Tuning a nanobody against a bacterial DUF6915 protein

A phenylalanine at the end of a helix stands out among the glutamates, glutamines and aliphatic residues on one face of the target, a bacterial DUF6915 domain-containing protein.

Target sequence: MAHPYHHAVSSARTFGGQPEEYLPIHNWFDQTKAHLPDVRHRALLHSSFGIFLCEQVFGATLTLATGRQVPVRLIGEQHVREDMGGEIPTVQDWLGDLPLRPWMTRGAARLSEEGT

Starting nanobody: EVQLVESGGGLVQPGGSLRLSCAASGVNSRNSIMGWFRQAPGKGREFVATHVIYEGEERTNYADSVKGRFTISRDNAGNSVYLQMNSLRAEDTAVYYCLFKRLRFGIGSGGTNYWGQGTQVTVSS

The two are predicted to dock like this:
């Protein structure tokens, strides 16, 4: 079982403070494990959009016990890069080749290509 | 409202022991950090030890300078934290502050640190 503590240690090493101050953010990124059985669960939050959502949930900064403020965006970027081989995928990177299905559109739009 | 009351500071000789206590009121201790930071004159506040309860698991962390000499513990309700300080050295002299911090975030509540007023520990011959 992957545990986000390693990400929290990395955050503390980079930005200061204690690893546990970062755990809620790192756990938030990995919560999608409960919804998909393999690494594809990361399509939901391990992206530039997921980092944006992280800021909406946790605010723009995390205030450490020392009073230092750490941008939540940087914490999120660190998490995603550590899990994604140094990259921050976009939604397009994750979903751009997703086959279109009739239920994704409304009206008379036609799907002209088969998903694989 | 969160209130923290420290006690147990004092004057001791090198090699001696002290036990610090911190009682928290107005807290929900689930998913929280309690712990101790210290501040010597002319220096910044530095980490000493924390006890974390998060999603039913406990963790403790210690500064390298106190490992093996200090032990942090927390009562079963999680509202009080203790620091047993053994083999005290002159460099341990500082005002010791109790910390409470919630690990659940929401807009306006995440990242808030609650501090006690501090208790003086002086290690001197």
């Amino acid at each position: 079982m992957a545990h986000p503590y390693h990400h929290a240690v990395s955050s503390a090493r980079t930005f200061g403070g204690q690893p546990e101050e970062y755990l809620p953010i790192h756990n938030w990124f990995d919560q999608t494990k409960a919804h998909l059985p393999d690494v594809r669960h990361r399509a939901l939050l391990h992206s530039s959009f997921g980092i944006f959502l992280c800021e909406q949930v946790f605010g723009a900064t995390l205030t450490l016990a020392t009073g230092r403020q750490v941008p939540v965006r940087l914490i999120g970027e660190q998490h995603v890069r550590e899990d994604m081989g140094g990259e921050i995928p976009t939604v397009q990177d994750w979903l751009g080749d997703l086959p279109l299905r009739p239920w994704m559109t409304r009206g008379a739009a036609r799907l002209s290509e088969e998903g694989t | 409202e969160v209130q923290l009351v420290e006690s147990g500071g004092g004057l001791v000789q090198p090699g001696g022991s002290l036990r610090l206590s911190c009682a928290a009121s107005g807290v929900n201790s689930r998913n929280s950090i309690m712990g101790w930071f210290r501040q010597a004159p002319g220096k910044g506040r530095e980490f000493v030890a924390t006890h974390v309860i998060y999603e039913g698991e406990e963790r403790t962390n210690y500064a390298d300078s106190v490992k093996g000499r200090f032990t942090i513990s927390r009562d079963n309700a999680g509202n009080s934290v203790y620091l047993q300080m053994n083999s005290l050295r002159a460099e341990d002299t500082a005002v010791y502050y109790c910390l409470f911090k919630r690990l659940r975030f929401g807009i306006g509540s995440g990242g808030t640190n609650y501090w006690g007023q501090g208790t003086q520990v002086t290690v001197s011959s």

Every structure here, and every gain or loss in binding, is a computational estimate rather than a measurement. Residues are numbered sequentially along each chain, not by an antibody scheme. Substitutions are always in the binder, and each variant is built on the current lead, the best design so far. At first that is the starting nanobody, which has no reliably predicted position on the target.

If the binder takes on arginine 59 to isoleucine in CDR2 and glycine 111 to tyrosine in CDR3, its engagement with the target will likely be impaired. One substitution removes a positive charge and the other adds bulk at a flexible position. Neither design docks convincingly, so contacts cannot explain the decline.

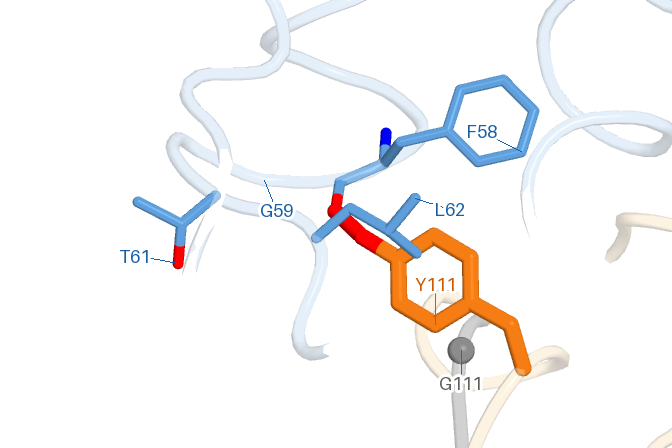
Glycine 111 to tyrosine, with the old binder overlaid on the new pose, the old residue in gray, the new in orange, and target Phe58, Gly59, Thr61 and Leu62 in blue. In every panel, a dashed line is a polar contact in that particular model; the text follows the consensus of the predictions, so the two can differ.

The binder with glutamate 55 to methionine in CDR2 and leucine 99 to threonine in CDR3 should bind less avidly than the current lead. Its placement remains uncertain, which leaves the cause unknown, and both substitutions are dropped.

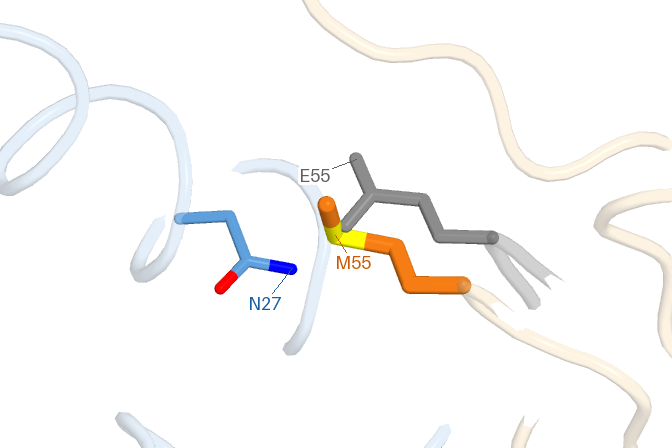
Glutamate 55 to methionine, beside target Asn27.

Given valine 52 to isoleucine in CDR2 and phenylalanine 105 to isoleucine in CDR3, the binder is predicted to bind worse. Both positions stay hydrophobic, although 105 loses its aromatic ring. There is still no dependable interface to interpret.

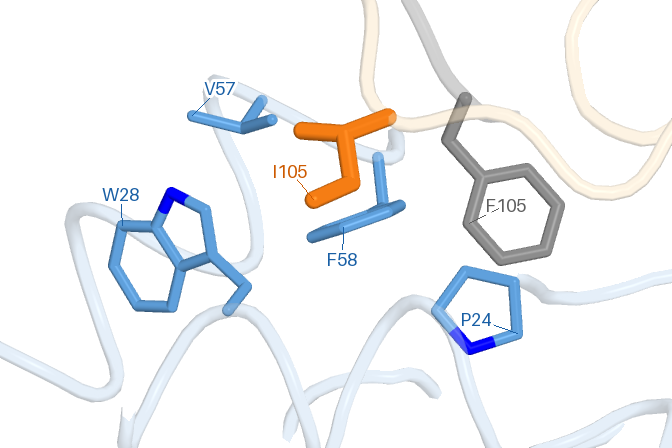
Phenylalanine 105 to isoleucine, overlaid near target Pro24, Trp28, Val57 and Phe58.

With leucine 99 to valine alone, engagement will likely be impaired. Like threonine, valine puts a shorter, beta-branched side chain at the base of CDR3. That shape may suit the loop poorly, but no settled complex supports the idea. The starting nanobody remains the lead.

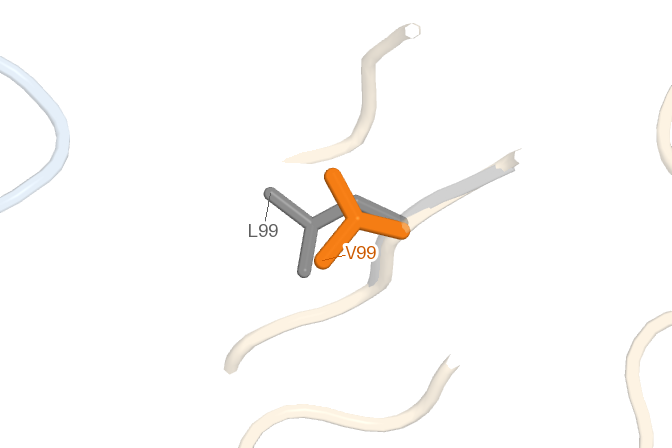
Leucine 99 to valine, with no target residue close enough to show.

The variant combining asparagine 28 to aspartate, valine 52 to isoleucine, phenylalanine 105 to tyrosine and threonine 112 to isoleucine should bind more avidly than the current lead. A defined interface now appears. The binder's Ile52 rests against target Gln18 and Glu20, while its Tyr105 lies against target Pro24 and Phe58, whose rings offer a good surface for an aromatic side chain. Asp28 in CDR1 and Ile112 in CDR3 make no lasting contact. Ile52 has already appeared in a losing variant, which makes Tyr105 a tempting explanation, but the four effects cannot be separated. All four substitutions are carried forward.

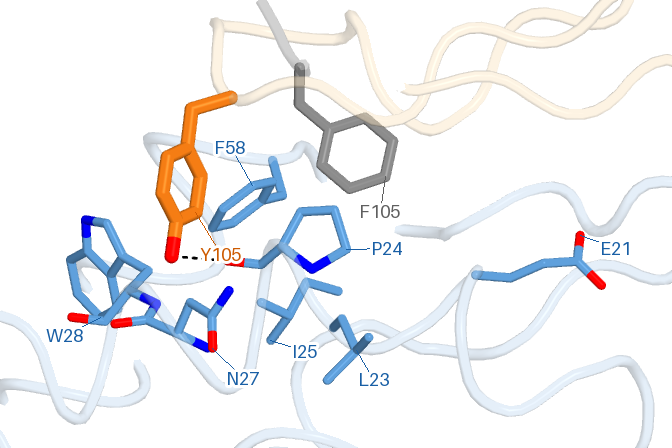
Phenylalanine 105 to tyrosine, among target residues including Glu21, Pro24 and Phe58.

If the binder is given arginine 102 to proline in CDR3, it is expected to bind better. Neither residue holds on to the target, yet the binder's Tyr54 gains contact with target Pro24. Proline restricts the backbone, so it may act indirectly by steadying the loop in a useful shape. This variant becomes the lead.

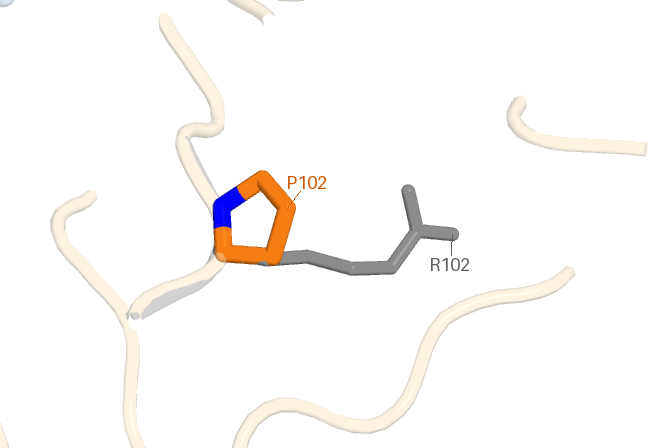
Arginine 102 to proline, with no target residue near enough to draw.

If the binder takes on tyrosine 54 to methionine and tyrosine 105 to methionine, its engagement will likely be severely impaired. In the lead, Tyr54 of CDR2 lies against target Glu20, Leu23 and Pro24 and hydrogen-bonds to Asn27, while Tyr105 covers target Pro24 and Phe58. The variant no longer docks reliably. Methionine has neither a flat ring nor a hydroxyl, so hydrophobicity alone seems insufficient at one or both positions.

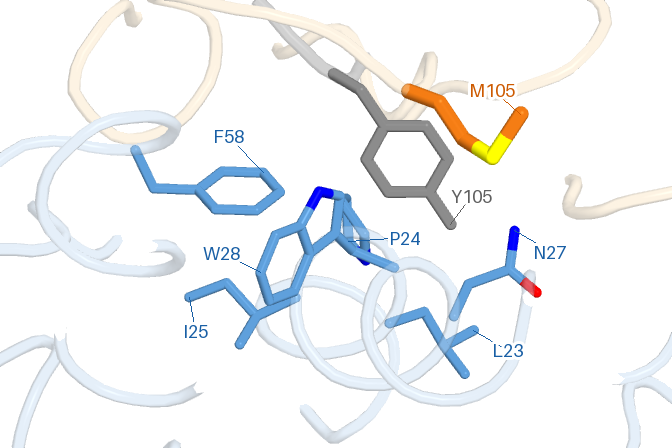
Tyrosine 105 to methionine, among target residues including Pro24, Trp28 and Phe58.

The binder with glutamate 57 to arginine in CDR2 and isoleucine 107 to proline in CDR3 should bind more avidly than the current lead. Binder position 57 has no persistent contact before or after. Ile107 grazes target Gln56 and Val57, and Pro107 grazes only Val57, so local contacts explain little. Elsewhere, the binder's Lys101 gains a salt bridge to target Glu21. A stiffer loop or a more positive binder facing an acidic patch could contribute. Both substitutions are kept.

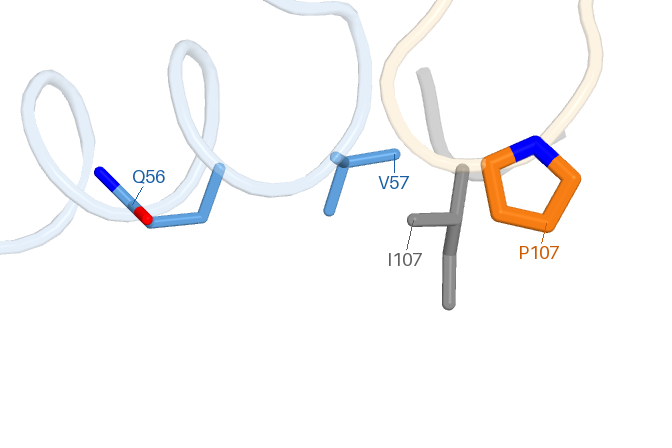
Isoleucine 107 to proline, beside target Gln56 and Val57.

Given tyrosine 105 to phenylalanine and serine 109 to threonine, both in CDR3, the binder is predicted to bind far worse. The lead's Tyr105 hydrogen-bonds to the backbone of target Glu21 and nestles against Pro24, Phe58 and Leu62. Phe105 lacks that bond and sits against target Pro24, Asn27, Trp28 and Phe58. The binder's Ser109 has a main-chain hydrogen bond with target Phe58, whereas Thr109 only brushes that region. The Lys101 salt bridge also disappears, and the binder's Arg59 switches from target Gln18 to Tyr5. The tyrosine hydroxyl may keep the loop aligned, though the threonine could share the blame.

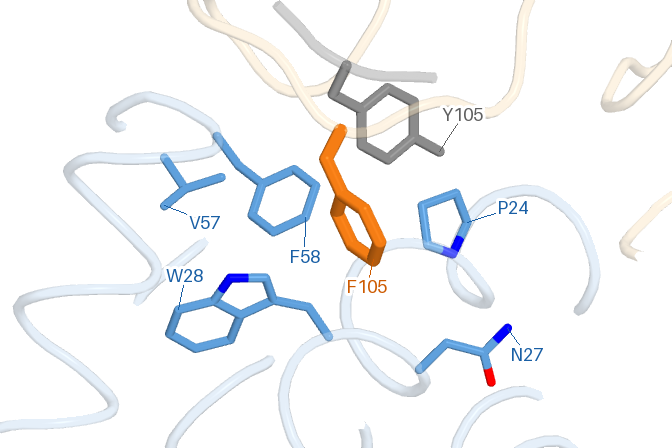
Tyrosine 105 to phenylalanine, overlaid near target Pro24, Asn27, Trp28 and Phe58.

With isoleucine 52 to asparagine and proline 107 to histidine, engagement will likely be enhanced. Ile52 merely leans on target Gln18 and Glu20, but Asn52 hydrogen-bonds to both, as suits a small amide among polar neighbors. His107 forms a main-chain hydrogen bond with target Val57, perhaps because replacing proline frees the backbone and restores its NH.

The binder also gains contacts from Phe37 to target Ala65, Thr50 to target Gln18 and Glu55 to target Asn27, while its Tyr54, Leu99 and Leu103 give up some packing. The two substitutions share the credit and enter the lead.

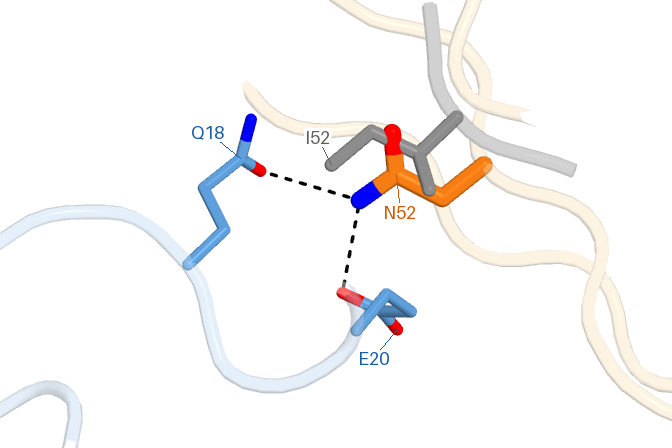
Isoleucine 52 to asparagine, beside target Gln18 and Glu20.

The binder with leucine 103 to lysine in CDR3 should bind far less avidly than the current lead. Leu103 rests against target Glu20, so a positive charge might look attractive, yet the variant has no dependable binding position. A glutamate has a nonpolar stem as well as a charged tip, and leucine may fit that stem or support the loop in a way lysine cannot.

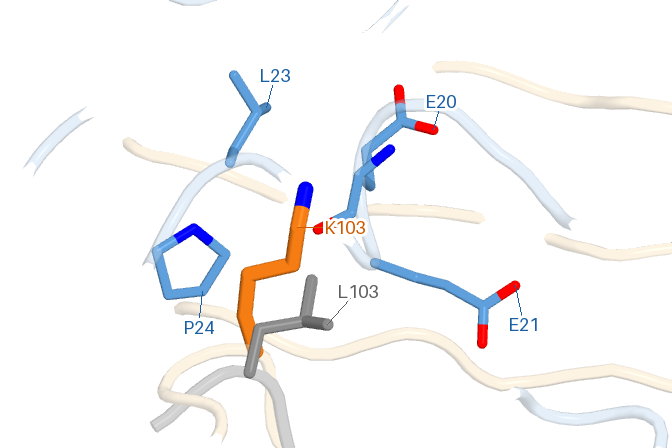
Leucine 103 to lysine, laid onto the earlier pose near target Glu20, Glu21, Leu23 and Pro24.

If the binder is given glycine 111 to arginine, it is expected to bind much worse. Gly111 only skims target Leu62 and Thr63. Arg111 adds a hydrogen bond to the backbone of target Phe58, but the binder's Gly108 and Gly110 lose their main-chain bonds to target Val57 and Phe58, and its Lys101 loses the salt bridge. The large side chain appears to displace the loop, at a cost its new bond does not repay.

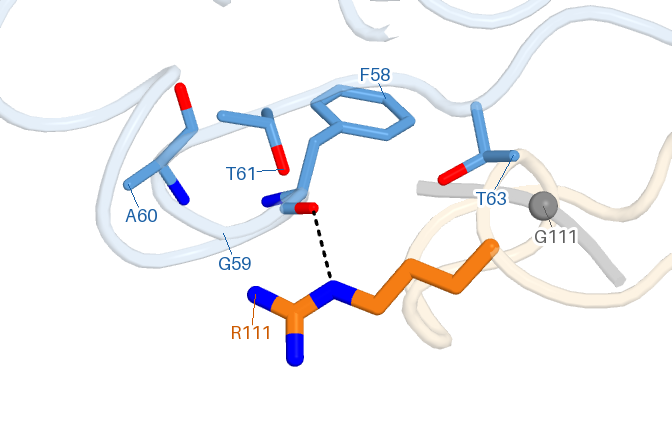
Glycine 111 to arginine, near target Phe58, Gly59, Ala60, Thr61 and Thr63.

If the binder takes on asparagine 52 to arginine, glutamate 55 to glutamine, arginine 59 to tyrosine and leucine 103 to valine, its engagement will likely be greatly impaired. In the lead, Asn52 and Arg59 both bond to target Gln18 and Glu20, with Arg59 supplying a salt bridge to the latter. The binder's Glu55 bonds to target Asn27, and its Leu103 touches target Glu20. The variant cannot be placed with confidence, plausibly because so many partners of Glu20 change together, although no single substitution can be blamed.

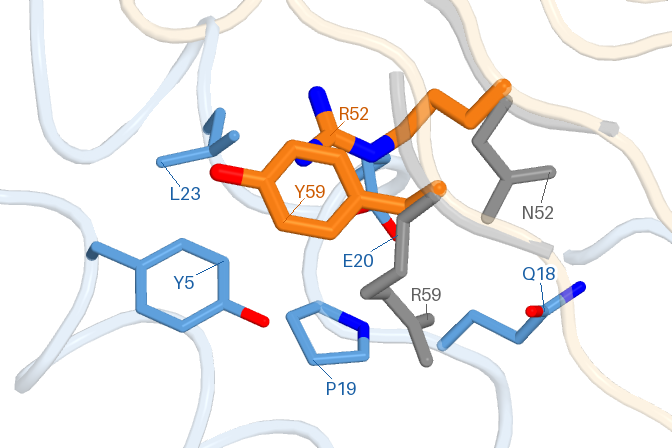
Asparagine 52 to arginine and arginine 59 to tyrosine, laid onto the earlier pose near target Tyr5, Gln18 and Glu20.

The variant with tyrosine 54 to methionine and glycine 110 to valine should bind much less avidly than the current lead. Met54 keeps the tyrosine's contact with target Leu23 but loses Pro24 and the hydrogen bond to Asn27. In CDR3, Gly110 pairs with the backbone of target Phe58 and Thr63, whereas Val110 instead presses against target Pro24 and Phe58. The binder's Glu55, Arg59 and Tyr105 also lose hydrogen bonds. New packing appears elsewhere but seems a poor exchange for these polar links.

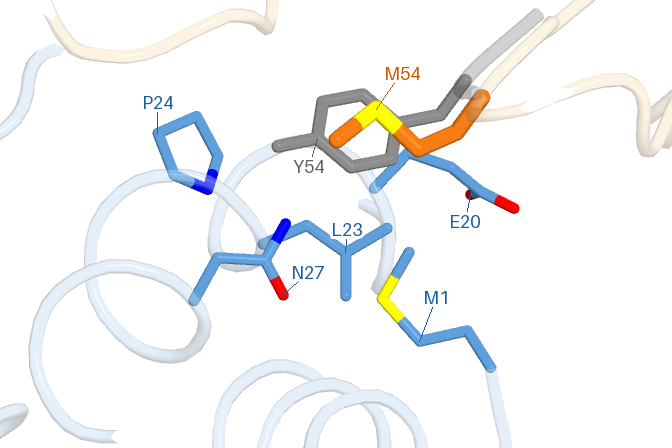
Tyrosine 54 to methionine, near target Glu20, Leu23, Pro24 and Asn27.

Given arginine 59 to methionine and asparagine 113 to histidine, the binder is predicted to bind far worse. Met59 still touches target Glu20 but loses both the salt bridge and the hydrogen bond to Gln18. Asn113, near the end of CDR3, bonds to the backbone of target Leu64 and Ala65, a loop that His113 scarcely reaches. The binder's Phe37 and Lys101 lose packing too. Two separate polar anchors go at once, and either loss could dominate.

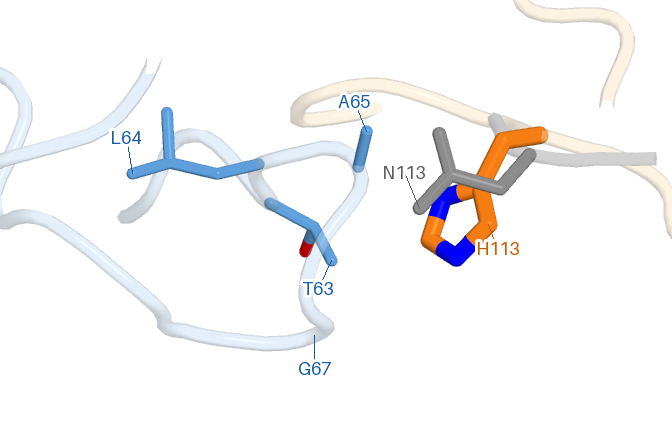
Asparagine 113 to histidine, near target Thr63, Leu64, Ala65 and Gly67.

With asparagine 52 to lysine and serine 109 to phenylalanine, engagement will likely be sharply impaired. The lead's Asn52 bonds to target Gln18 and Glu20, and its Ser109 lightly touches target Val57, Phe58 and Gly59. No trustworthy complex emerges for the variant. Lysine, like arginine earlier, may be too long for position 52, or phenylalanine may crowd CDR3, but neither is tested alone.

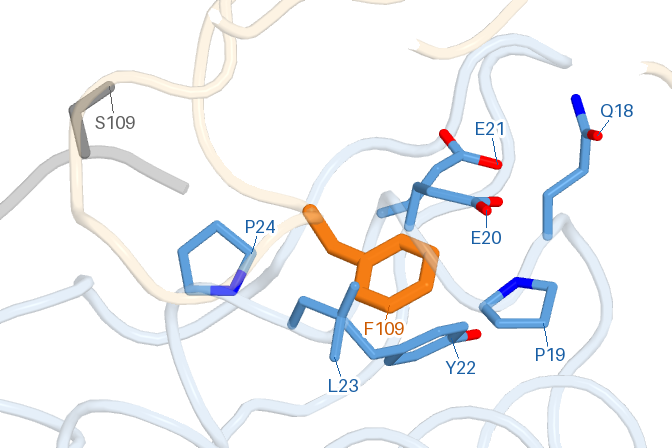
Serine 109 to phenylalanine, laid onto the earlier pose with target residues Gln18 through Pro24.

The binder with glycine 108 to valine in CDR3 should bind less avidly than the current lead. Gly108 makes a main-chain hydrogen bond with target Val57, while Val108 only grazes target Val57, Phe58 and Gly59. The binder's neighboring His107 loses its own bond to Val57. Glycine allows backbone angles that valine resists, and this close approach probably depends on them.

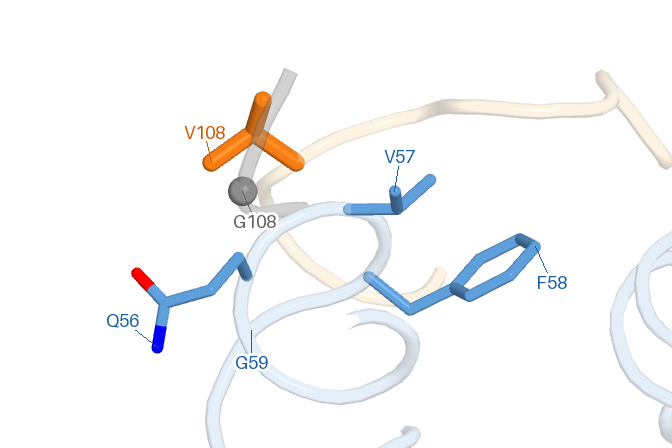
Glycine 108 to valine, near target Gln56, Val57, Phe58 and Gly59.

The best design overall is therefore the lead that acquires Asn52 and His107 and also carries Asp28, Arg57, Pro102, Tyr105 and Ile112. It has a confidently modelled interface and is predicted to bind far better than the starting nanobody.

Final sequence: EVQLVESGGGLVQPGGSLRLSCAASGVDSRNSIMGWFRQAPGKGREFVATHNIYEGRERTNYADSVKGRFTISRDNAGNSVYLQMNSLRAEDTAVYYCLFKPLRYGHGSGGINYWGQGTQVTVSS

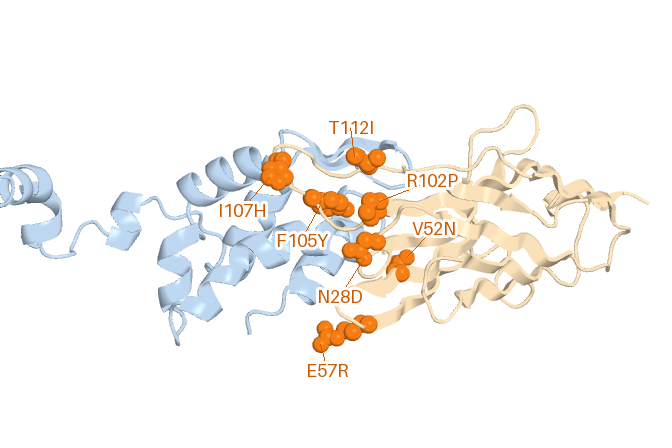
The final complex, with the target in pale blue, the binder in pale orange and side chains that differ from the start as orange spheres.

For this target, the predictions favor tyrosines at binder positions 54 and 105, where each combines ring packing with a hydrogen bond. Tyr54 meets target Leu23, Pro24 and Asn27, and Tyr105 meets target Glu21, Pro24, Phe58 and Leu62. Around target Gln18, Glu20 and Glu21, they favor a small amide at binder position 52, positive charges at 59 and 101, and leucine at 103, supported by the binder's Thr50 and Asn61.

Along the target stretch from Val57 to Ala65, the modelled grip relies largely on backbone hydrogen bonds. These come from the main chain of the binder's His107, Gly108 and Gly110, and from its Lys101 and Asn113, while proline is favored away from the interface at 102. The predictions argue against adding bulk at binder positions 108 to 111, replacing either tyrosine, removing the polar anchors, or placing long basic side chains at 52 or 103 simply because a target glutamate is near.